Researcher: The target is HTH cro/C1-type domain-containing protein, a bacterial protein.
Target sequence: MYERIRNMREDMDMTQSQIAEHLNIHQTTYSDYEIGKLNIPVQVLGKIADLFGTSIDYLVNRTDVKKPYPRRK
Starting nanobody: QVQLQESGGGLVQAGGSLRLSCAASGSDVSNNLRGWYRQAPGKEREFVAAISYIGITIYADSVKGRFTISRDNAKNTVYLQMNSLKPEDTAVYYCAVLVVVRGASIYWGQGTQVTVSS

Modelled complex:
């Protein structure tokens, strides 16, 4: 369901455990996020977008624009 | 087209240190995830470390506590400080940039050799 998140992690050869550790969650919770078994809290989506250098909109397929929006000051 | 140039590799005795650099040119990659990978002869390329545009770092378990990734956005450069080197760290080290364009794309450097002798 969140195929863009999974694809980016796999392309960088990162494990789910590595991402989960960064997010301070269990690996199984992160796995459930990737397959869409659990809804991803928006704060967690923001952290994933920041990690990969993209936007929440890109992660959830609301845009094909890869660049993050300009950062708030 | 982004171009990546690694430097800083070489021969070092076990327990020693090296600092790798990866300068990016041809494109602004200040918003991109940057990483280091390595490949030993006869083995698959493996993830070593990554750093996000805001400084989030991720490390492979085999290098945690010994390697530190950092970035200097003004120079469009990432670094890998490698301490307490072991013979098993011997590999060609590649830097990489994740570019998110119509799906994910990874650009790779040409690699720099690191050899750790016992």
Every structure and every verdict on binding here is computed by structure prediction; none has been measured.

Researcher: Numbering runs straight along each chain. Take L33G in CDR1 with S52V in CDR2. Does this variant outperform the parent at binding?

Modeller: No, it is predicted to underperform by a wide margin. In the parent, the binder's L33 sits against the target's M12 and F52, and S52 against L51. The variant's pose is too uncertain to read new contacts. Glycine has no side chain to cover M12 and F52, which may be much of the loss.

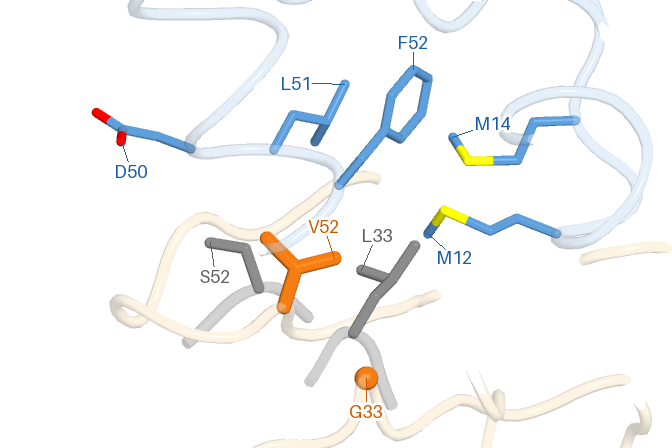
Close-up of L33G and S52V, old side chain gray and new one orange, with target residues M12, M14, D50, L51 and F52 in blue. Dashes in these pictures mark polar contacts in a single prediction; some don't hold up in repeat predictions, and the text doesn't count them.

Researcher: Suppose I56N and I58T in CDR2 were present with V101I and I106P in CDR3. Would this binder become a poorer binder of the target?

Modeller: Yes, a far poorer one, by prediction. The parent's I56 rests on the target's H22, D50 and L51, I58 on M14, Q18 and L51, and I106 on D11 and M12; V101 only grazes K66. The new pose is unreliable. Polar N56 and T58 probably suit the greasy L51 less well than isoleucine, but four changes came together.

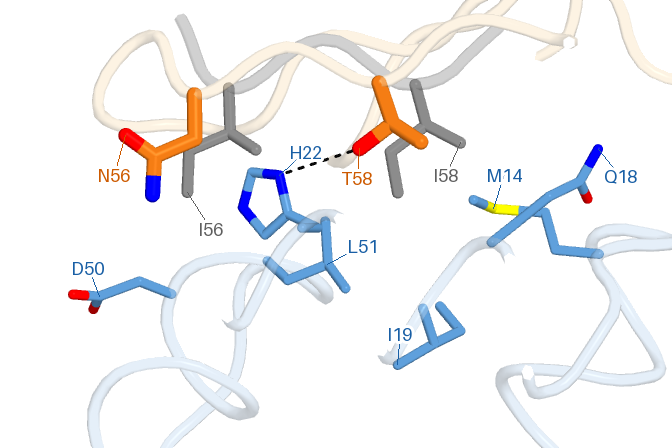
Close-up of I56N and I58T, with target residues M14, Q18, I19, H22, D50 and L51.

Researcher: Next, S52N and I54F, both in CDR2. Does the pair improve binding, or is it a liability?

Modeller: It's a predicted liability, plainly though not drastically. S52 had touched the target's L51, and I54 had leaned on D50. The variant's own contacts can't be read with confidence. A larger greasy ring at 54 may be a poor neighbor for the charged D50.

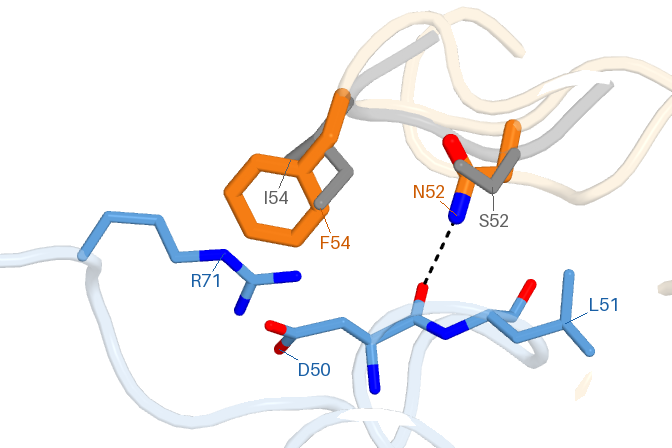
Close-up of S52N and I54F, with target residues D50, L51 and R71.

Researcher: Do I58Y in CDR2 and V100W in CDR3 leave the binding affinity intact?

Modeller: No, predicted affinity drops sharply. In the parent, I58 meets M14, Q18 and L51, while V100 meets M8, Y58 and K66, all on the target. No trustworthy placement emerges for either new ring. Both side chains are much bulkier, so crowding is a reasonable suspicion.

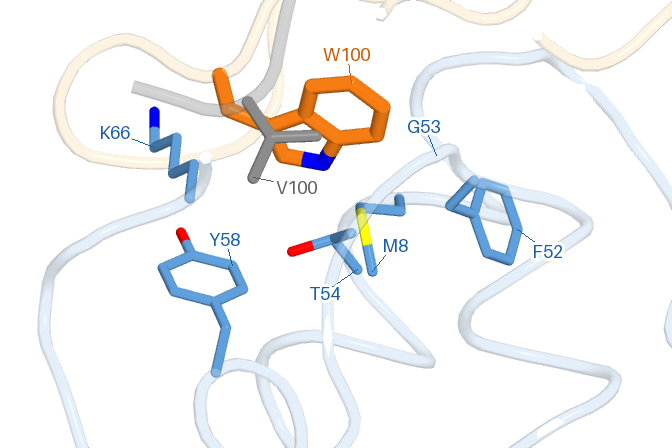
Close-up of V100W, with target residues M8, F52, G53, T54, Y58 and K66.

Researcher: What about Y53E and I58V, both in CDR2? Does this variant outperform the parent?

Modeller: Neither outperforms; the two are predicted to perform alike. Y53 had only a slight contact with the target's R71, and E53 forms a salt bridge there. V58 keeps M14 and Q18 but loses L51. The new charge pairing may offset the smaller greasy surface. The parent stays unchanged.

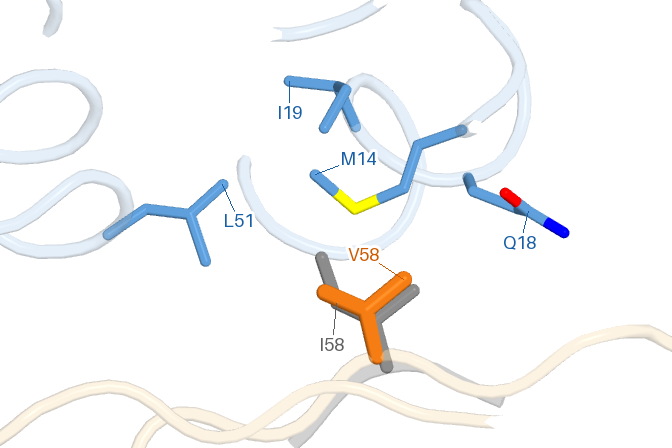
Close-up of I58V, with target residues M14, Q18, I19 and L51.

Researcher: Suppose N31Q in CDR1, I54G in CDR2, and L98H and R102S in CDR3 were present. Would this become a poorer binder?

Modeller: Yes, a poorer one, the model says. N31 had touched the target's P68, I54 had touched D50, and R102 had no lasting contact. L98 sat among M8, M12 and F52, a greasy patch where a polar histidine is likely out of place. The variant's pose is too doubtful to show where the new side chains go.

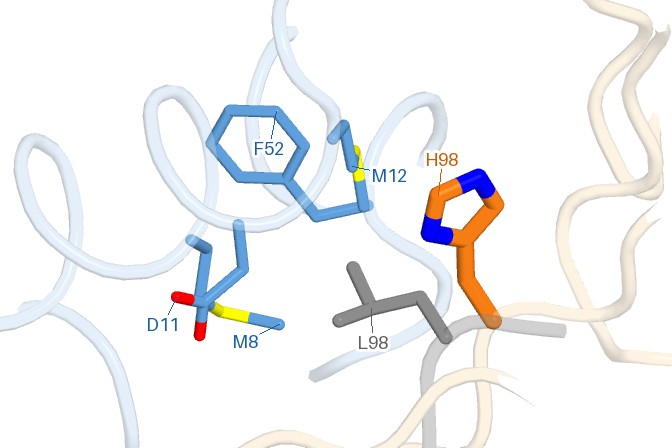
Close-up of L98H, with target residues M8, D11, M12 and F52.

Researcher: Now N31R and R34M in CDR1, I56D in CDR2 and I106V in CDR3. Does the set improve binding, or is it a liability?

Modeller: It improves predicted binding, so all four changes carry forward. R31 makes light contact with the target's G53, P68 and R71. Residue 34 faces no target residue before or after, and V106 keeps D11 and M12. D56 gives up D50 and L51 but stays against H22. An acid may suit a histidine, which can carry positive charge, and it leaves D50's neighborhood less crowded with grease. The gain still belongs to the set.

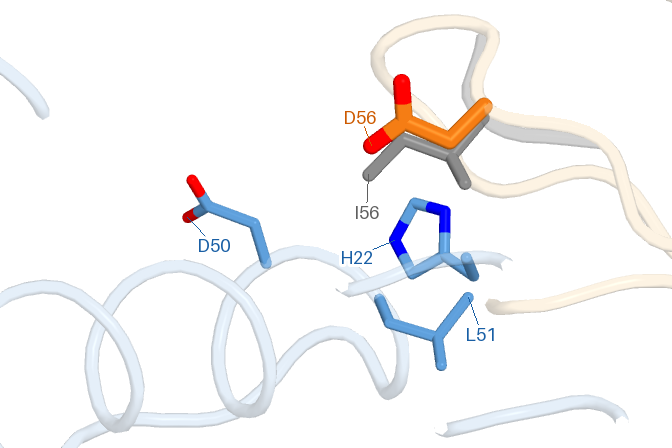
Close-up of I56D, with target residues H22, D50 and L51.

Researcher: On that new parent, do N32S in CDR1 and I54T in CDR2 leave the binding affinity intact?

Modeller: No, predicted affinity actually increases, and both changes are kept. Residue 32 has no steady target contact in either version. I54 had rested on the target's D50, and T54 lets go of it. Removing a greasy side chain from beside an acid may help. Elsewhere, the backbone of the binder's A104 gains an H-bond to the target's Y58.

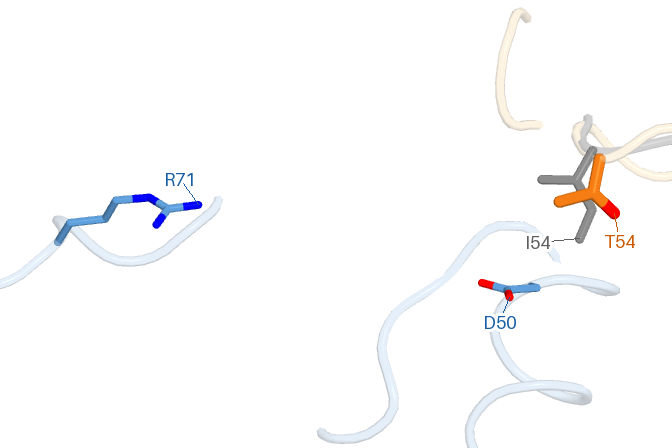
Close-up of I54T, with target residues D50 and R71.

Researcher: Does a variant with R31S in CDR1 and D56T in CDR2 outperform the parent?

Modeller: No, it is predicted to underperform. S31 brushes the target's G53 much as R31 did, and T56 still sits on H22. The binder's Y53, however, loses its packing against D50. Threonine also lacks the negative charge that may favor D56 beside H22.

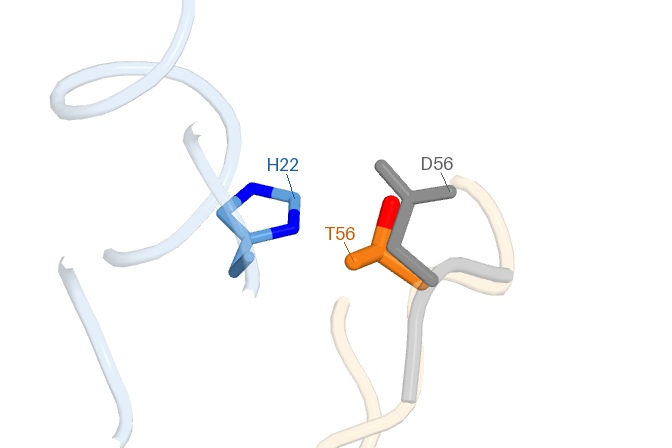
Close-up of D56T, with target residue H22.

Researcher: Suppose S52G and Y53Q in CDR2 were present with V100T and V106T in CDR3. Would this become a poorer binder?

Modeller: Yes, a poorer one, by prediction. G52 keeps only a trace of contact with the target's L51. Q53 holds an H-bond to the backbone of D50 but loses the tyrosine's packing there. T100 swaps T54 and Y58 for K66 and an H-bond to the backbone of G53, plus a backbone pairing with K67. T106 bonds to the backbone of D11 and loses M12. A104 also loses M8 and its bond to Y58, and F47 loses D13. The new H-bonds apparently don't repay the lost packing.

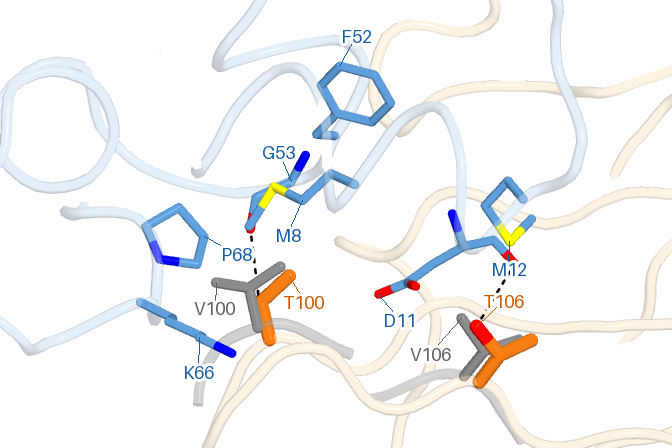
Close-up of V100T and V106T, with target residues M8, D11, M12, F52, G53, K66 and P68.

Researcher: Do I58Y in CDR2 and G103K in CDR3 improve binding, or are they a liability?

Modeller: They're a predicted liability. In this parent, I58 covers the target's Q18, H22 and L51. Y58 trades Q18 for M14 and adds an H-bond to H22, where D56 gains one too. K103 keeps slight contact with Y58 but loses K66, perhaps because like charges repel. The contacts at 58 look good, so they don't explain the loss.

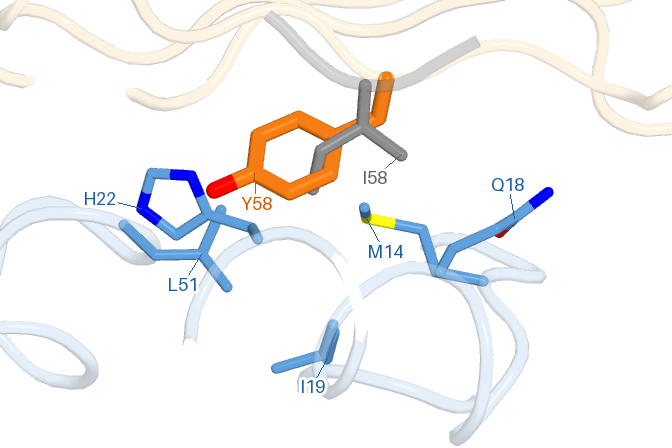
Close-up of I58Y, with target residues M14, Q18, I19, H22 and L51.

Researcher: Does D56P in CDR2 with G103L in CDR3 leave the binding affinity intact?

Modeller: No, predicted affinity drops steeply. P56 still touches the target's H22, and L103 still skims Y58, though K66 is lost. The binder's Y53 also comes away from D50. Losing the acid beside H22 may contribute, but the contacts hardly account for so large a fall.

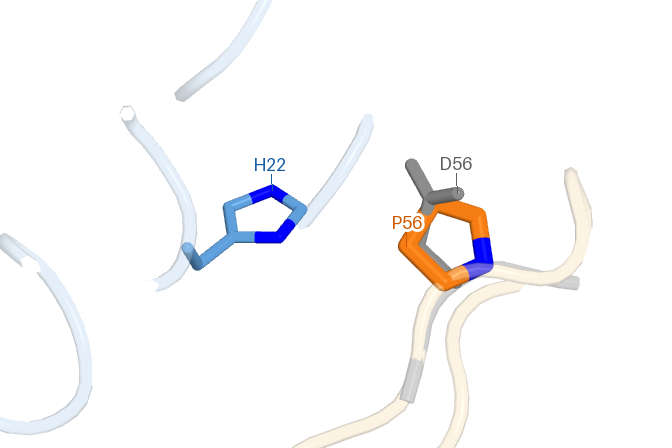
Close-up of D56P, with target residue H22.

Researcher: Consider I58Y again, now with L98W in CDR3. Does this variant outperform the parent?

Modeller: No, it is predicted to underperform badly. I58 had covered the target's Q18, H22 and L51, and L98 had filled the space by M8, M12 and F52. The variant's pose can't be trusted. Tryptophan is greasy too, so size is the likelier problem at 98.

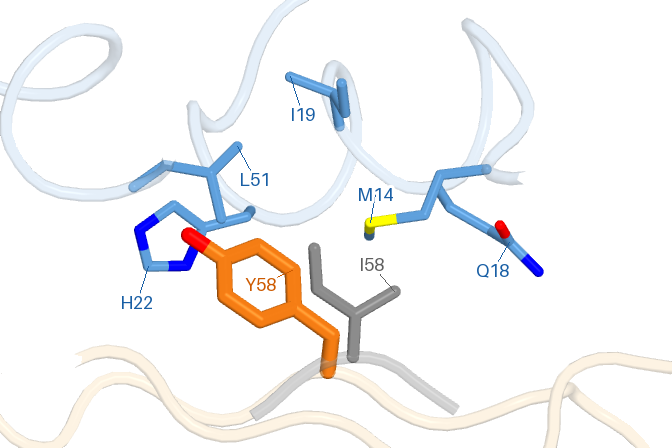
Close-up of I58Y, with target residues M14, Q18, I19, H22 and L51.

Researcher: Suppose L33H in CDR1 and I58F in CDR2 were present. Would this become a poorer binder?

Modeller: Yes, a much poorer one in the predictions. L33 had been against the target's M12 and F52, and I58 against Q18, H22 and L51. No dependable new contacts can be read. Histidine is more polar than leucine, a likely mismatch for M12 and F52.

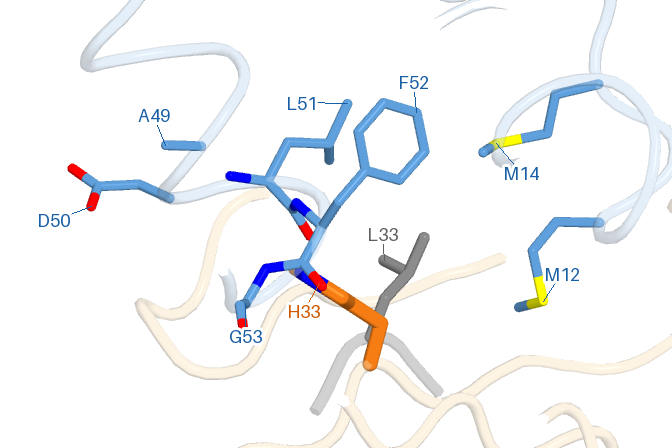
Close-up of L33H, the variant laid onto the earlier design's pose, with target residues M12, M14, A49, D50, L51, F52 and G53.

Researcher: Does I58V in CDR2 with A104L in CDR3 improve binding, or is it a liability?

Modeller: It's a severe liability, as modelled. V58 gains the target's M14 and loses L51. L104 loses both its packing on M8 and its backbone H-bond to Y58, and the binder's V100 leaves Y58 as well. R31 settles on P68 and Y53 bonds to R71, without making up the difference. Leucine may simply be too large where alanine sat.

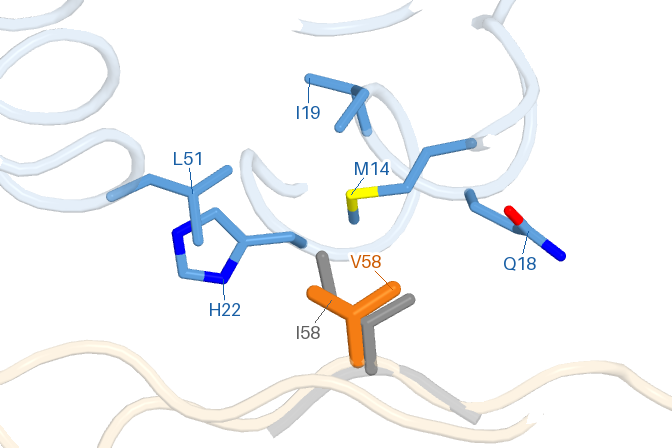
Close-up of I58V, with target residues M14, Q18, I19, H22 and L51.

Researcher: Do D28S in CDR1 and G103R in CDR3 leave the binding affinity intact?

Modeller: No, predicted affinity increases, and both changes join the parent. Residue 28 has no steady target contact before or after. R103 only lightly meets the target's Y58, while G103 had also grazed K66. The binder's Y53 now packs against G53. These modest shifts don't really explain the gain.

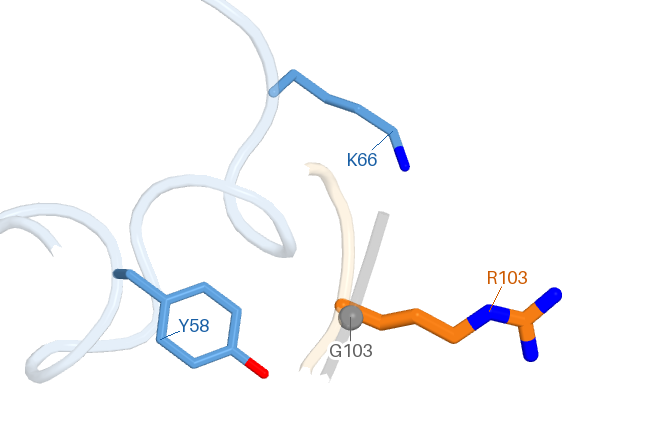
Close-up of G103R, with target residues Y58 and K66.

Researcher: With that parent, does a variant carrying L98W and V100I, both in CDR3, outperform it?

Modeller: No, it is predicted to underperform heavily. L98 had packed among the target's M8, M12 and F52, and V100 against T54 and Y58. The new arrangement is too uncertain to interpret. Both replacements stay greasy but are larger, so limited room is a plausible cause.

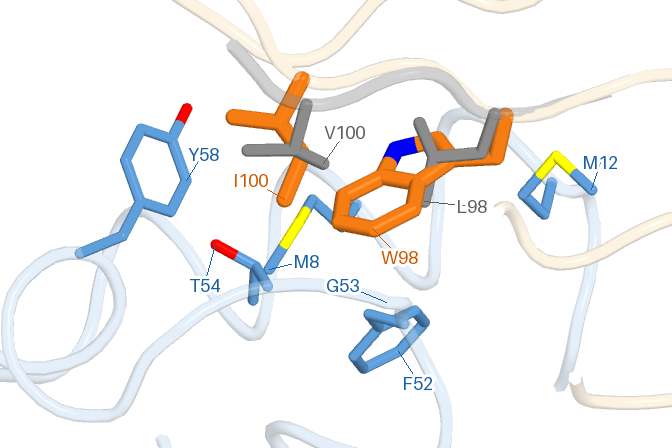
Close-up of V100I and L98W, the variant laid onto the earlier design's pose, with target residues M8, M12, F52, G53, T54 and Y58.

Researcher: Suppose R31G and M34R in CDR1, T54I in CDR2 and R103G in CDR3 were present. Would this become a poorer binder?

Modeller: Yes, a far poorer one, by prediction. G31 loses the target's F52 and keeps a faint touch on G53; R34 still reaches nothing. I54 returns to D50, again setting grease against charge. G103 swaps Y58 for K66. A104's backbone H-bond to Y58 disappears, and the binder's D61 ends up near E21, where two negative charges should repel.

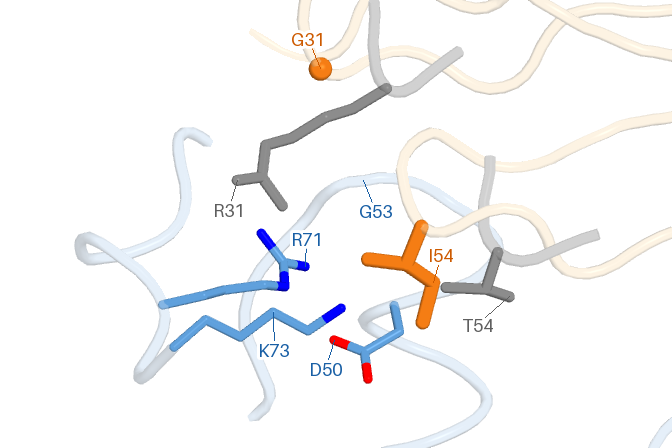
Close-up of R31G and T54I, with target residues D50, G53, R71 and K73.

Researcher: Does L33I in CDR1 with Y53V in CDR2 improve binding, or is it a liability?

Modeller: It's a predicted liability. I33 keeps the target's M12 and F52 and even adds L51. V53 loses everything Y53 had: an H-bond to D50 and packing on D50 and G53. V106 also loses M12. Valine cannot form a side-chain H-bond, so position 53 is the likelier weak point, though the pair was never split.

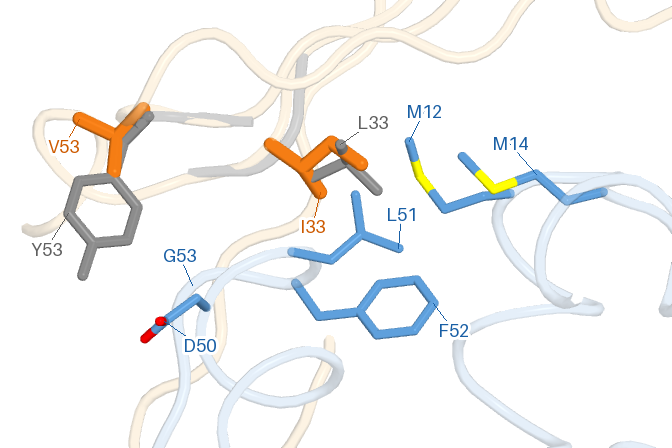
Close-up of L33I and Y53V, with target residues M12, M14, D50, L51, F52 and G53.

Researcher: So which design stands at the end?

Modeller: The parent, carrying D28S, N31R, N32S, R34M, I54T, I56D, G103R and I106V. It is predicted to be far better than the start, with moderate confidence in its interface.
Final design: QVQLQESGGGLVQAGGSLRLSCAASGSSVSRSLMGWYRQAPGKEREFVAAISYTGDTIYADSVKGRFTISRDNAKNTVYLQMNSLKPEDTAVYYCAVLVVVRRASVYWGQGTQVTVSS

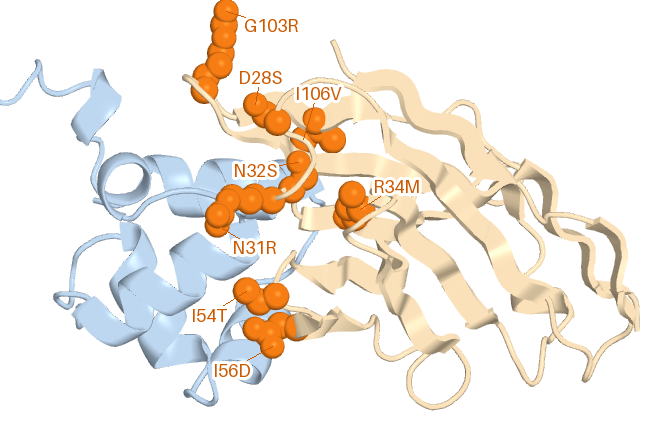
The whole final complex, target pale blue and binder pale orange, with the side chains that differ from the start as orange spheres.

Researcher: What does this target want from a binder?

Modeller: The predictions favor a compact greasy core. Leucine at 33 and 98 covers the target's M12 and F52, with 98 also reaching M8; every replacement tried there lost. Isoleucine at 58 suits Q18, H22 and L51. Valine there broke even once, while threonine and the larger rings appeared only in losing variants. Valine at 100 and 106 and a small alanine at 104 complete the CDR3 contacts.

Around that core, the predictions favor polar or charged groups: tyrosine at 53 for D50, aspartate at 56 beside H22, and threonine rather than a greasy residue at 54. Serine at 52 sits on L51, and none of its replacements helped. Arginine at 31 and 103 came in with winning sets, but its contacts are slight and its role unclear. The framework also contributes: Y37 at M12 and D13, F47 at D13, M14 and Q18, R45 paired with D13, and K64 with E21. None of these four was varied.

What to avoid is bulk at 98, 100 and 104, polar groups facing M12 and F52, and trading packing for a few new H-bonds. Every variant combined changes, so these are leanings about positions, not proof for any single residue.